User: The target is a phage protein from Cellvibrionaceae: MANPTILIKEYNIIWEALAHYEKYLEQMSLSSSSEDEELIFDEKLQDIESARKTIQYGALNSYGVELK
The starting antibody Fv, numbered sequentially along each chain, is: VH: QVQLPESGPRLVKPSETLSLTCSVSGESISAEGQRWTWIRQHPGKGLEWIGNIVLGEFINYSPSLKTRLTISIDTSKNQFYLRLNSATAADTAVYYCARLYRIIMTLEKTEPDKMVWGQGTTVTVSS VL: DIVMTQSPLSLPVTPGEPASISCRSSQSDPDDDGNTLLDWYLQKPGQSPQLLIYLVSNRISGVPDRFSGSGSGTYFTLKISRVEAEDVGVYYCMQLSQAPYTFGQGTKVEIK

Computed backbone of the complex, before any changes:
Amino acid sequence: MANPTILIKEYNIIWEALAHYEKYLEQMSLSSSSEDEELIFDEKLQDIESARKTIQYGALNSYGVELK
Amino acid sequence: QVQLPESGPRLVKPSETLSLTCSVSGESISAEGQRWTWIRQHPGKGLEWIGNIVLGEFINYSPSLKTRLTISIDTSKNQFYLRLNSATAADTAVYYCARLYRIIMTLEKTEPDKMVWGQGTTVTVSS
Amino acid sequence: DIVMTQSPLSLPVTPGEPASISCRSSQSDPDDDGNTLLDWYLQKPGQSPQLLIYLVSNRISGVPDRFSGSGSGTYFTLKISRVEAEDVGVYYCMQLSQAPYTFGQGTKVEIK
Repeated sequence: MANPTILIKEYNIIWEALAHYEKYLEQMSLSSSSEDEELIFDEKLQDIESARKTIQYGALNSYGVELK
Repeated sequence: QVQLPESGPRLVKPSETLSLTCSVSGESISAEGQRWTWIRQHPGKGLEWIGNIVLGEFINYSPSLKTRLTISIDTSKNQFYLRLNSATAADTAVYYCARLYRIIMTLEKTEPDKMVWGQGTTVTVSS
Repeated sequence: DIVMTQSPLSLPVTPGEPASISCRSSQSDPDDDGNTLLDWYLQKPGQSPQLLIYLVSNRISGVPDRFSGSGSGTYFTLKISRVEAEDVGVYYCMQLSQAPYTFGQGTKVEIK
């Protein structure tokens, strides 16, 4: 069974959603009052960076679209 | 200005390997996300996409040519290459290298970057 | 493979008159809300092709507004409202919605 096709509009909305979540996590990391909390948010920020690259790569490979 | 001259033998014998070089000037071939592309045009006929390479990310080949086709980059020479094994008369064409445009999508706008073509080089496959 | 079929293949025109070229795809692009990856190219005599229109209807910077693209689904049209001598050459549509990317056969536009 072939993988589902992600449409250009879907890539774009996921990209926007990840950008918003990244901003949220940055604020939570900056406002955390413990090193344990800060580490949790910083680890999620690394996951977001990886996810954004994966989405960007997929859009470029599938359609030649550069998400910015 | 970015320029993409093609070079290589103009005559190739059947069953031999067709090999072409695209020399990129005015831009680094290492630029992120660029699709370095080969397109050919058969005599008196239309255009055919052959394939493209994005450095460090992916290579896409035309399925009809994939078993004979290799596209590669040499960053130290600022060049990319086409190799097409087992050439036949059907491979006679004008070969273009190109930097295929991207659609740049931001919150504010959707716009293409610039597409660049080489001048084309004719390759004849004949005994 | 998506087959792109152009009509007409030869189009003699009188300067100052309109021209219309159609392009039909064998499959529709599922990205149909402003994201249809359909291009138009012009190859002037002795030159490499040049991109004129992207995403069905958007002119590349520097392309005169006498060129317009339209269409949806499987049927697309390039129109030139008043043909000028510099517009002669072969016009190609191209789909980029799925590999292998494919061109129409070309439409040769000439002054008669």
All structures and binding outcomes here are predictions, with no measured affinities behind them.

Heavy N60 hydrogen-bonds to target N61, heavy I103 pairs its backbone with target G64 and E66, and heavy I104 and L107 touch target E66 and E16, respectively. Does heavy N60R/I103L/I104F/L107A do anything to binding?

Model: Yes, it is predicted to weaken it. The variant has no reliable pose, so its contacts are unknown. Arginine may be too long for the asparagine's hydrogen bond, and alanine too short to reach target E16.

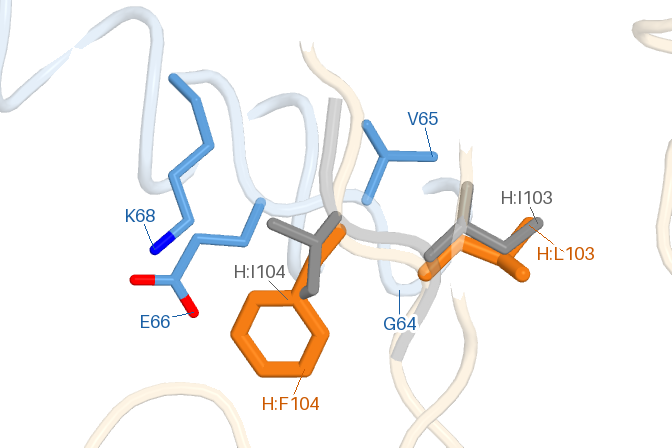
Heavy I103L/I104F near target G64, V65, E66 and K68, with old side chains gray, new ones orange and target residues blue. The close-ups each come from a single predicted structure, whose polar contacts are dashed; the text counts only contacts that most of the models share.

User: In CDR-L1, light P30 touches target L7, light D31 hydrogen-bonds to target I8's backbone, and light L37 meets target I8 and Y63. Would light P30V/D31V/L37F strengthen the grip?

Model: No, the predicted grip is far weaker, with no dependable pose. Valine cannot replace aspartate's side-chain hydrogen bond, and losing proline may loosen the loop.

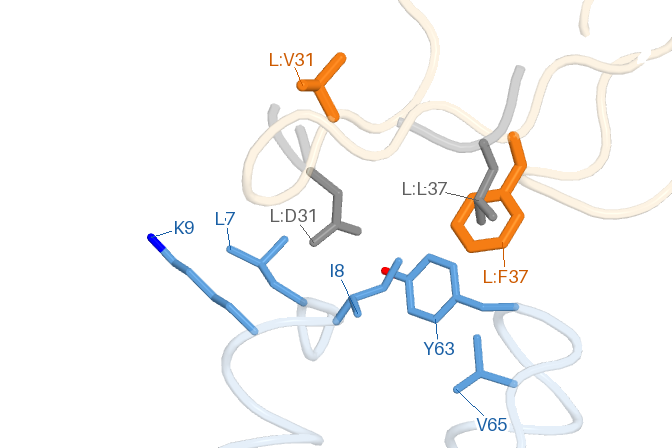
Light L37F/D31V near target L7, I8, K9 and Y63.

User: Heavy V54 and Y101 graze target L60 and G64, respectively. Heavy R102 salt-bridges target E66, and heavy I103 makes the backbone pairing. Is heavy V54L/Y101K/R102K/I103L tighter, looser or the same?

Model: Tighter, as modelled, so this becomes the working design. Heavy L54 rests against target L60 and N61, heavy K102 keeps the salt bridge, and heavy L103 keeps the pairing. Heavy L55 gains target Y57, while heavy E57, F58 and I104 each give up some contact. Leucine's longer reach at heavy 54 may help, though no substitution is isolated.

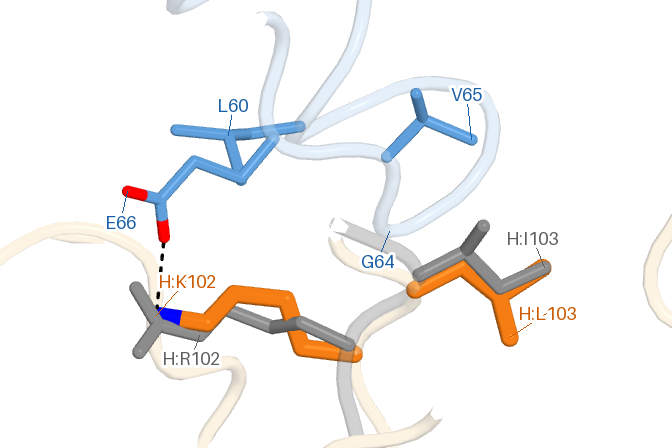
Heavy R102K/I103L near target L60, G64, V65 and E66.

User: Heavy L54 touches target L60 and N61, light D31 bonds to target I8's backbone, light N35 touches that same I8, and light N58 has no stable contact. What is the impact of heavy L54V with light D31E/N35Y/N58K?

Model: Strongly negative, by prediction. Light E31 trades the backbone bond for a salt bridge to target K9, and light Y35 touches target I8 and K9. Heavy V54 and light K58 make no lasting contact, and heavy L55 and light P30 lose theirs. These losses probably outweigh the gains.

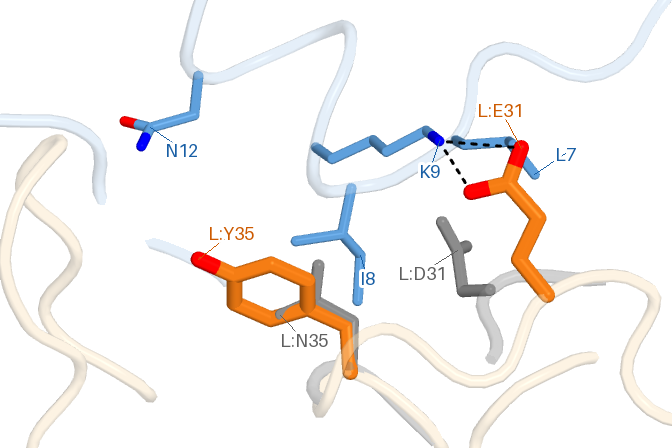
Light D31E/N35Y near target L7, I8, K9 and N12, with the old binder laid onto the new pose.

User: Heavy L107 leans on target E16, heavy E108 has no stable contact, and light Y101 hydrogen-bonds to target S62's backbone. Should heavy L107G/E108D with light Y101H go into affinity maturation?

Model: No; it seems to undermine predicted binding. None of the new residues holds the target. Heavy R35 gains a bond to target Y63's backbone, but heavy M105 loses target N12 and its backbone pairing with target K68. Glycine may make this stretch of CDR-H3 too flexible.

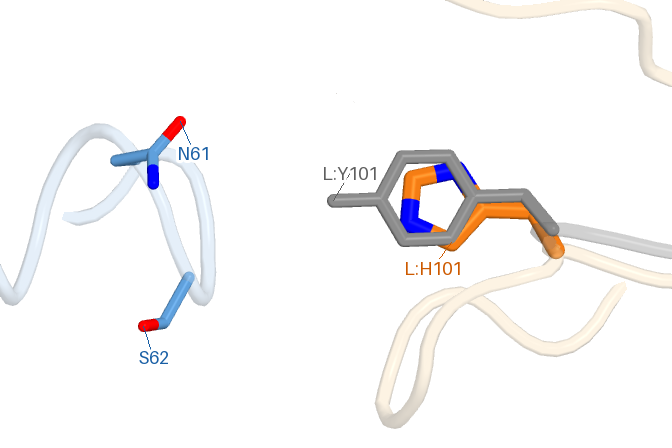
Light Y101H near target N61 and S62.

User: Heavy E32 brushes target Y57, heavy L55 sits against it, and light D31 bonds to target I8's backbone. Estimate whether heavy E32V/L55M with light D31F improves, impairs or maintains binding.

Model: It likely impairs it badly, and the prediction settles on no pose. Phenylalanine at light 31 removes a hydrogen-bonding group and a negative charge near target K9, a plausible cost.

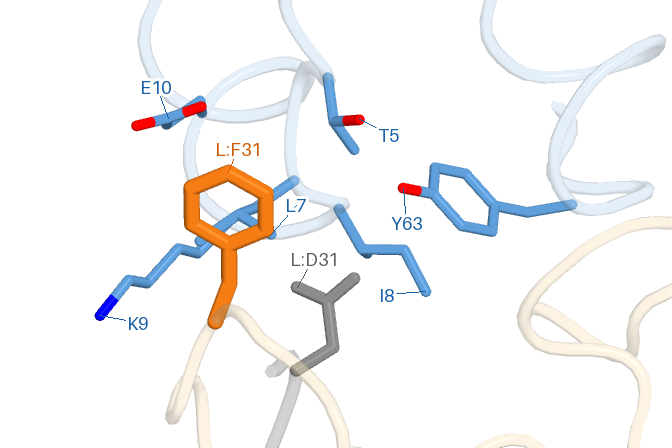
Light D31F near target L7, I8 and K9, laid onto the earlier pose.

User: Heavy R35 skims target L60 through G64, and heavy L55 and F58 both touch target Y57, with F58 also reaching target N61. Does heavy R35S/L55R/F58Y change binding at all?

Model: Yes, predicted binding is much weaker. Heavy R55 hydrogen-bonds to target Y57 and heavy Y58 keeps both neighbours, but heavy S35 falls out of contact. Arginine's light touch at heavy 35 may matter, though the contacts hardly explain so large a drop.

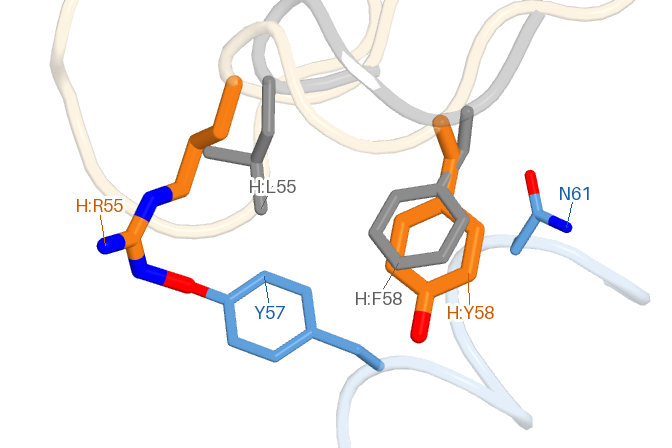
Heavy F58Y/L55R near target Y57 and N61.

User: Heavy F58 lies against target Y57 and N61, light P30 touches target L7, and light L96 grazes target S62 and Y63. Would heavy F58N with light P30V/L96S strengthen the hold?

Model: No, the computed hold weakens sharply, and the pose is uncertain. Asparagine and serine are smaller and polar, so they probably cover this surface less well.

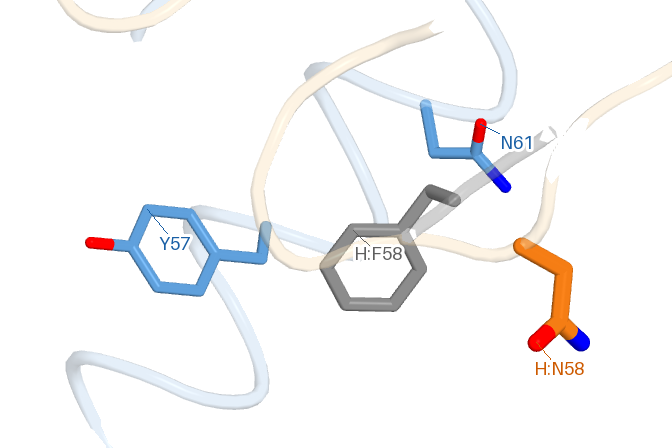
Heavy F58N near target Y57 and N61, laid onto the earlier pose.

User: Heavy L103 pairs with the target backbone and touches target V65, light L37 meets target I8 and Y63, and light Y101 bonds to target S62. What is the verdict on heavy L103Y with light L37G/Y101T?

Model: Far looser, as predicted, without a trustworthy pose. Tyrosine could crowd the backbone pairing, while glycine leaves no side chain to cover target I8 and Y63.

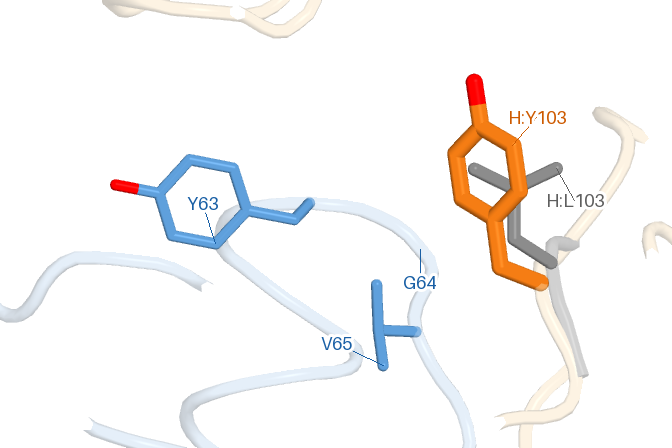
Heavy L103Y near target Y63, G64 and V65.

User: Heavy F58 touches target Y57 and N61, heavy K102 touches target L60 and salt-bridges target E66, and light S97 brushes target Y63. How would you describe the impact of heavy F58W/K102S with light S97V?

Model: Very negative, most likely; no convincing pose is predicted. Serine cannot form the salt bridge, and tryptophan may be too large for its site.

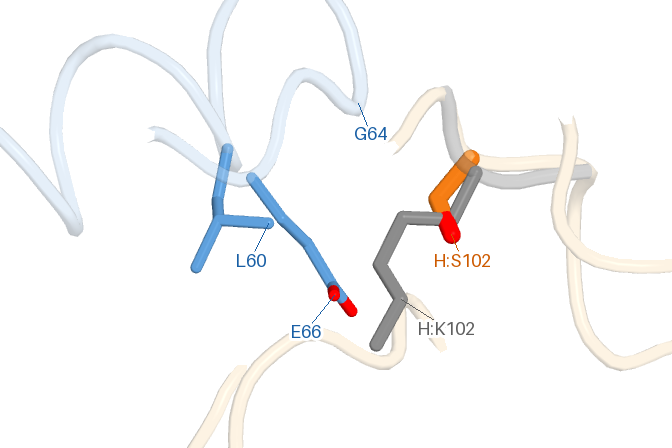
Heavy K102S near target L60, G64 and E66.

User: Heavy N60 hydrogen-bonds to target N61, heavy K102 salt-bridges target E66, and light N35 touches target I8. Should heavy N60S/K102R with light N35S go forward?

Model: No; predicted binding falls steeply. Heavy R102 keeps the salt bridge and light S35 still touches target I8, but heavy S60 scarcely reaches target N61. The lost hydrogen bond is the likeliest cause, since serine is shorter than asparagine.

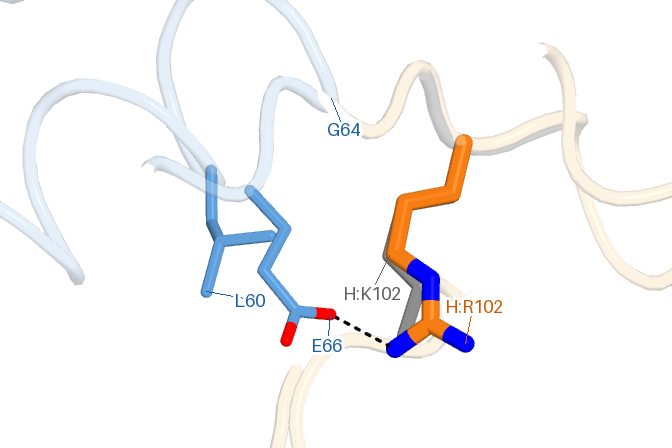
Heavy K102R near target L60, G64 and E66.

User: Heavy L54 touches target L60 and N61, heavy K101 grazes target G64, heavy L103 meets target V65, and light D31 bonds to target I8. Does heavy L54F/K101Y/L103I with light D31E improve, impair or maintain binding?

Model: It likely impairs it, by prediction. Heavy F54 reaches target Y57 as heavy F58 loses it, so the rings may compete. Heavy I103 keeps the backbone pairing but loses target V65. Heavy Y101 and light E31 preserve their predecessors' contacts.

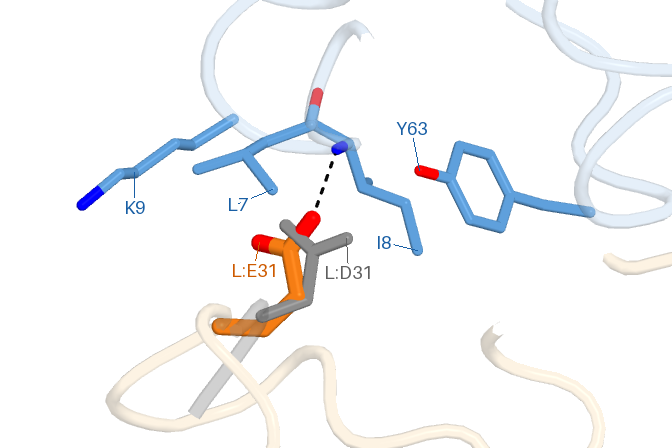
Light D31E near target L7, I8, K9 and Y63.

User: Heavy R35 skims target L60 through G64, heavy K102 salt-bridges target E66, and heavy L103 pairs with the adjoining target backbone. Does heavy R35I/K102L/L103Y affect binding?

Model: Yes, it greatly weakens predicted binding and leaves the pose unresolved. Leucine offers target E66 no charge, and tyrosine may again crowd the pairing.

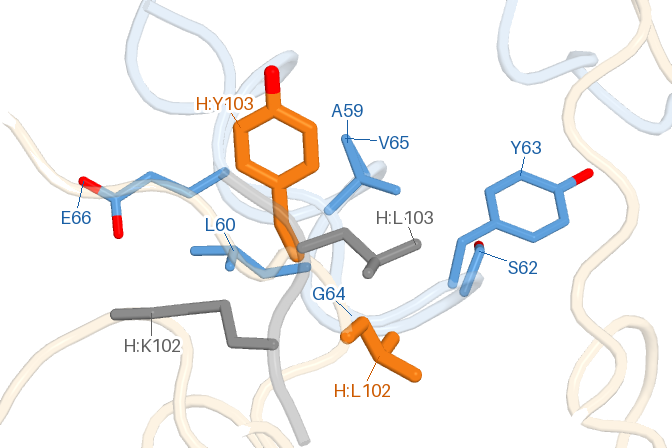
Heavy L103Y/K102L near target L60, G64, V65 and E66, laid onto the earlier pose.

User: Heavy L54 touches target L60 and N61, heavy L55 touches target Y57, and light Y101 bonds to target S62. Would heavy L54R/L55I with light Y101W tighten the grip?

Model: No, the modelled grip is far weaker, with no credible pose. Arginine puts a charge against hydrophobic target L60, which is probably unfavorable.

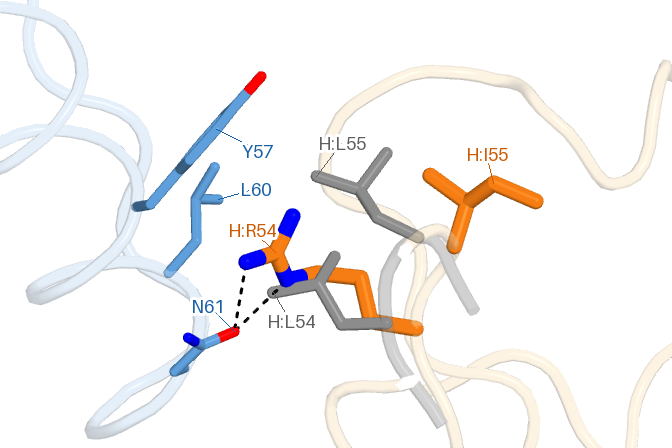
Heavy L54R/L55I near target Y57, L60 and N61.

User: Heavy S30 and light A99 have no stable target contact, while light Y101 bonds to target S62's backbone. Is heavy S30T with light A99F/Y101H tighter, looser or the same?

Model: Tighter, by prediction, making this the working design. Light F99 touches target M1 and makes a backbone hydrogen bond with target N3, and heavy L54 adds target Y57. Heavy T30 and light H101 hold no contact. The ring's reach to the target's N-terminus may help, and the bond to target S62 appears dispensable.

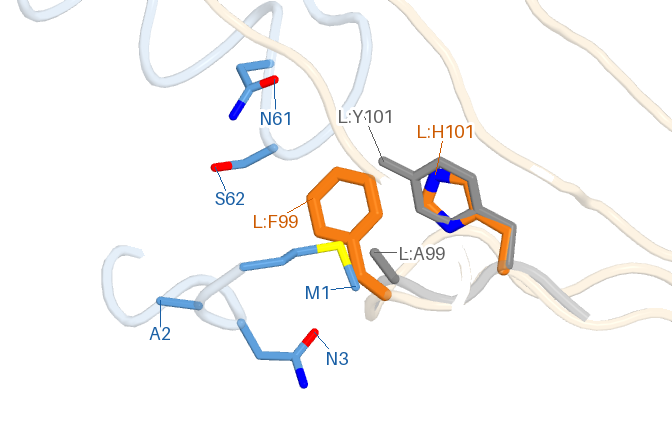
Light A99F/Y101H near target M1, N3, N61 and S62.

User: Heavy T106 rests against target K68, while heavy G56 and K109 make no lasting contact. What is the impact of heavy G56K/T106V/K109E?

Model: Strongly negative, most likely, with no reliable predicted pose. The contacts explain little, though replacing glycine could distort CDR-H2, and valine lacks threonine's hydroxyl.

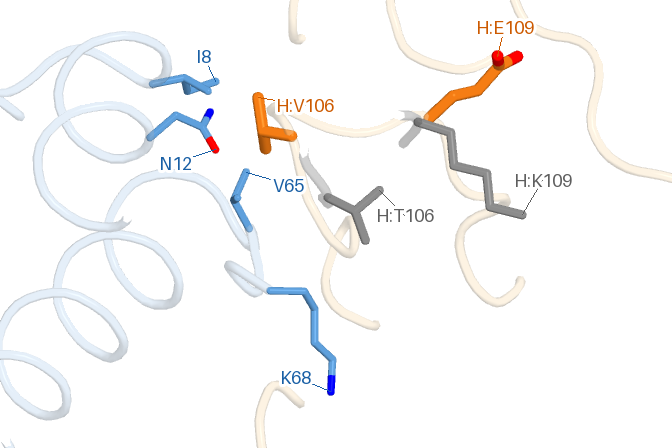
Heavy T106V/K109E near target N12, V65 and K68, laid onto the earlier pose.

User: Heavy T110 and M115 have no stable target contact, and light N35 touches target I8. Should heavy T110I/M115E with light N35Y go into affinity maturation?

Model: Yes; it seems to boost predicted binding and becomes the working design. Light Y35 spans target I8 and K9, heavy I110 and E115 stay out of contact, and heavy L54 loses target Y57. The ring's wider coverage may help, but light N35Y also appeared in a much weaker variant, so its companions matter.

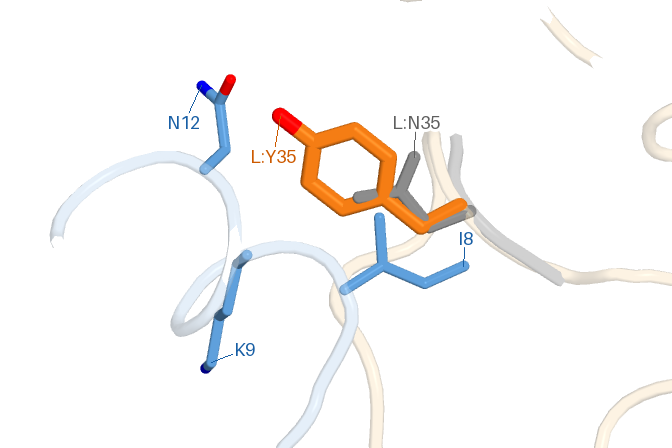
Light N35Y near target I8, K9 and N12.

User: Which design is best overall, and what does this target want?

Model: The best is this working design, predicted to bind far better than the start. It carries heavy S30T/V54L/Y101K/R102K/I103L/T110I/M115E and light N35Y/A99F/Y101H: VH: QVQLPESGPRLVKPSETLSLTCSVSGESITAEGQRWTWIRQHPGKGLEWIGNILLGEFINYSPSLKTRLTISIDTSKNQFYLRLNSATAADTAVYYCARLKKLIMTLEKIEPDKEVWGQGTTVTVSS VL: DIVMTQSPLSLPVTPGEPASISCRSSQSDPDDDGYTLLDWYLQKPGQSPQLLIYLVSNRISGVPDRFSGSGSGTYFTLKISRVEAEDVGVYYCMQLSQFPHTFGQGTKVEIK

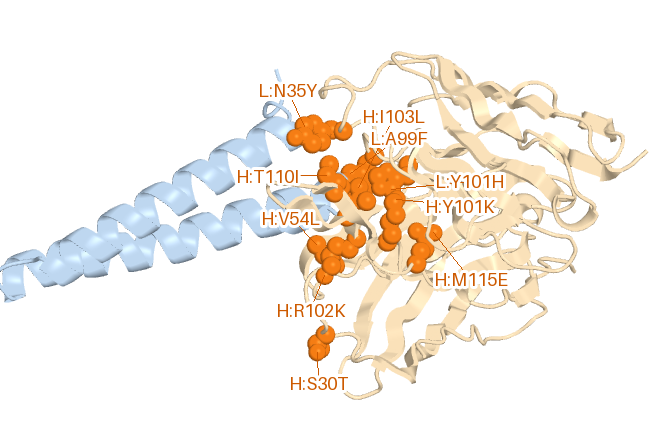
The final complex, with the target pale blue, the binder pale orange and changed side chains as orange spheres.

Substitutions came in groups, so individual preferences are inferences. The predictions favor a CDR-H3 whose backbone pairs with target G64, E66 and K68 through heavy L103 and M105. Around that pairing, they favor a positive charge at heavy 102 for target E66 and leucine at heavy 107 for target E16.

The target's Y57, L60 and N61 patch suits hydrophobic heavy L54 and F58, with heavy N60 supplying a hydrogen bond. Target L7, I8 and K9 suit light P30, Y35 and L37 for packing, light D31 for backbone hydrogen bonds and light D32 for a salt bridge. Light F99's contacts do not persist in the final model, so its role is uncertain.

The predictions argue against removing the charge at heavy 102, putting tyrosine at heavy 103, shrinking heavy L107, or replacing heavy R35, L55, F58 or N60, or light P30, D31 or L37.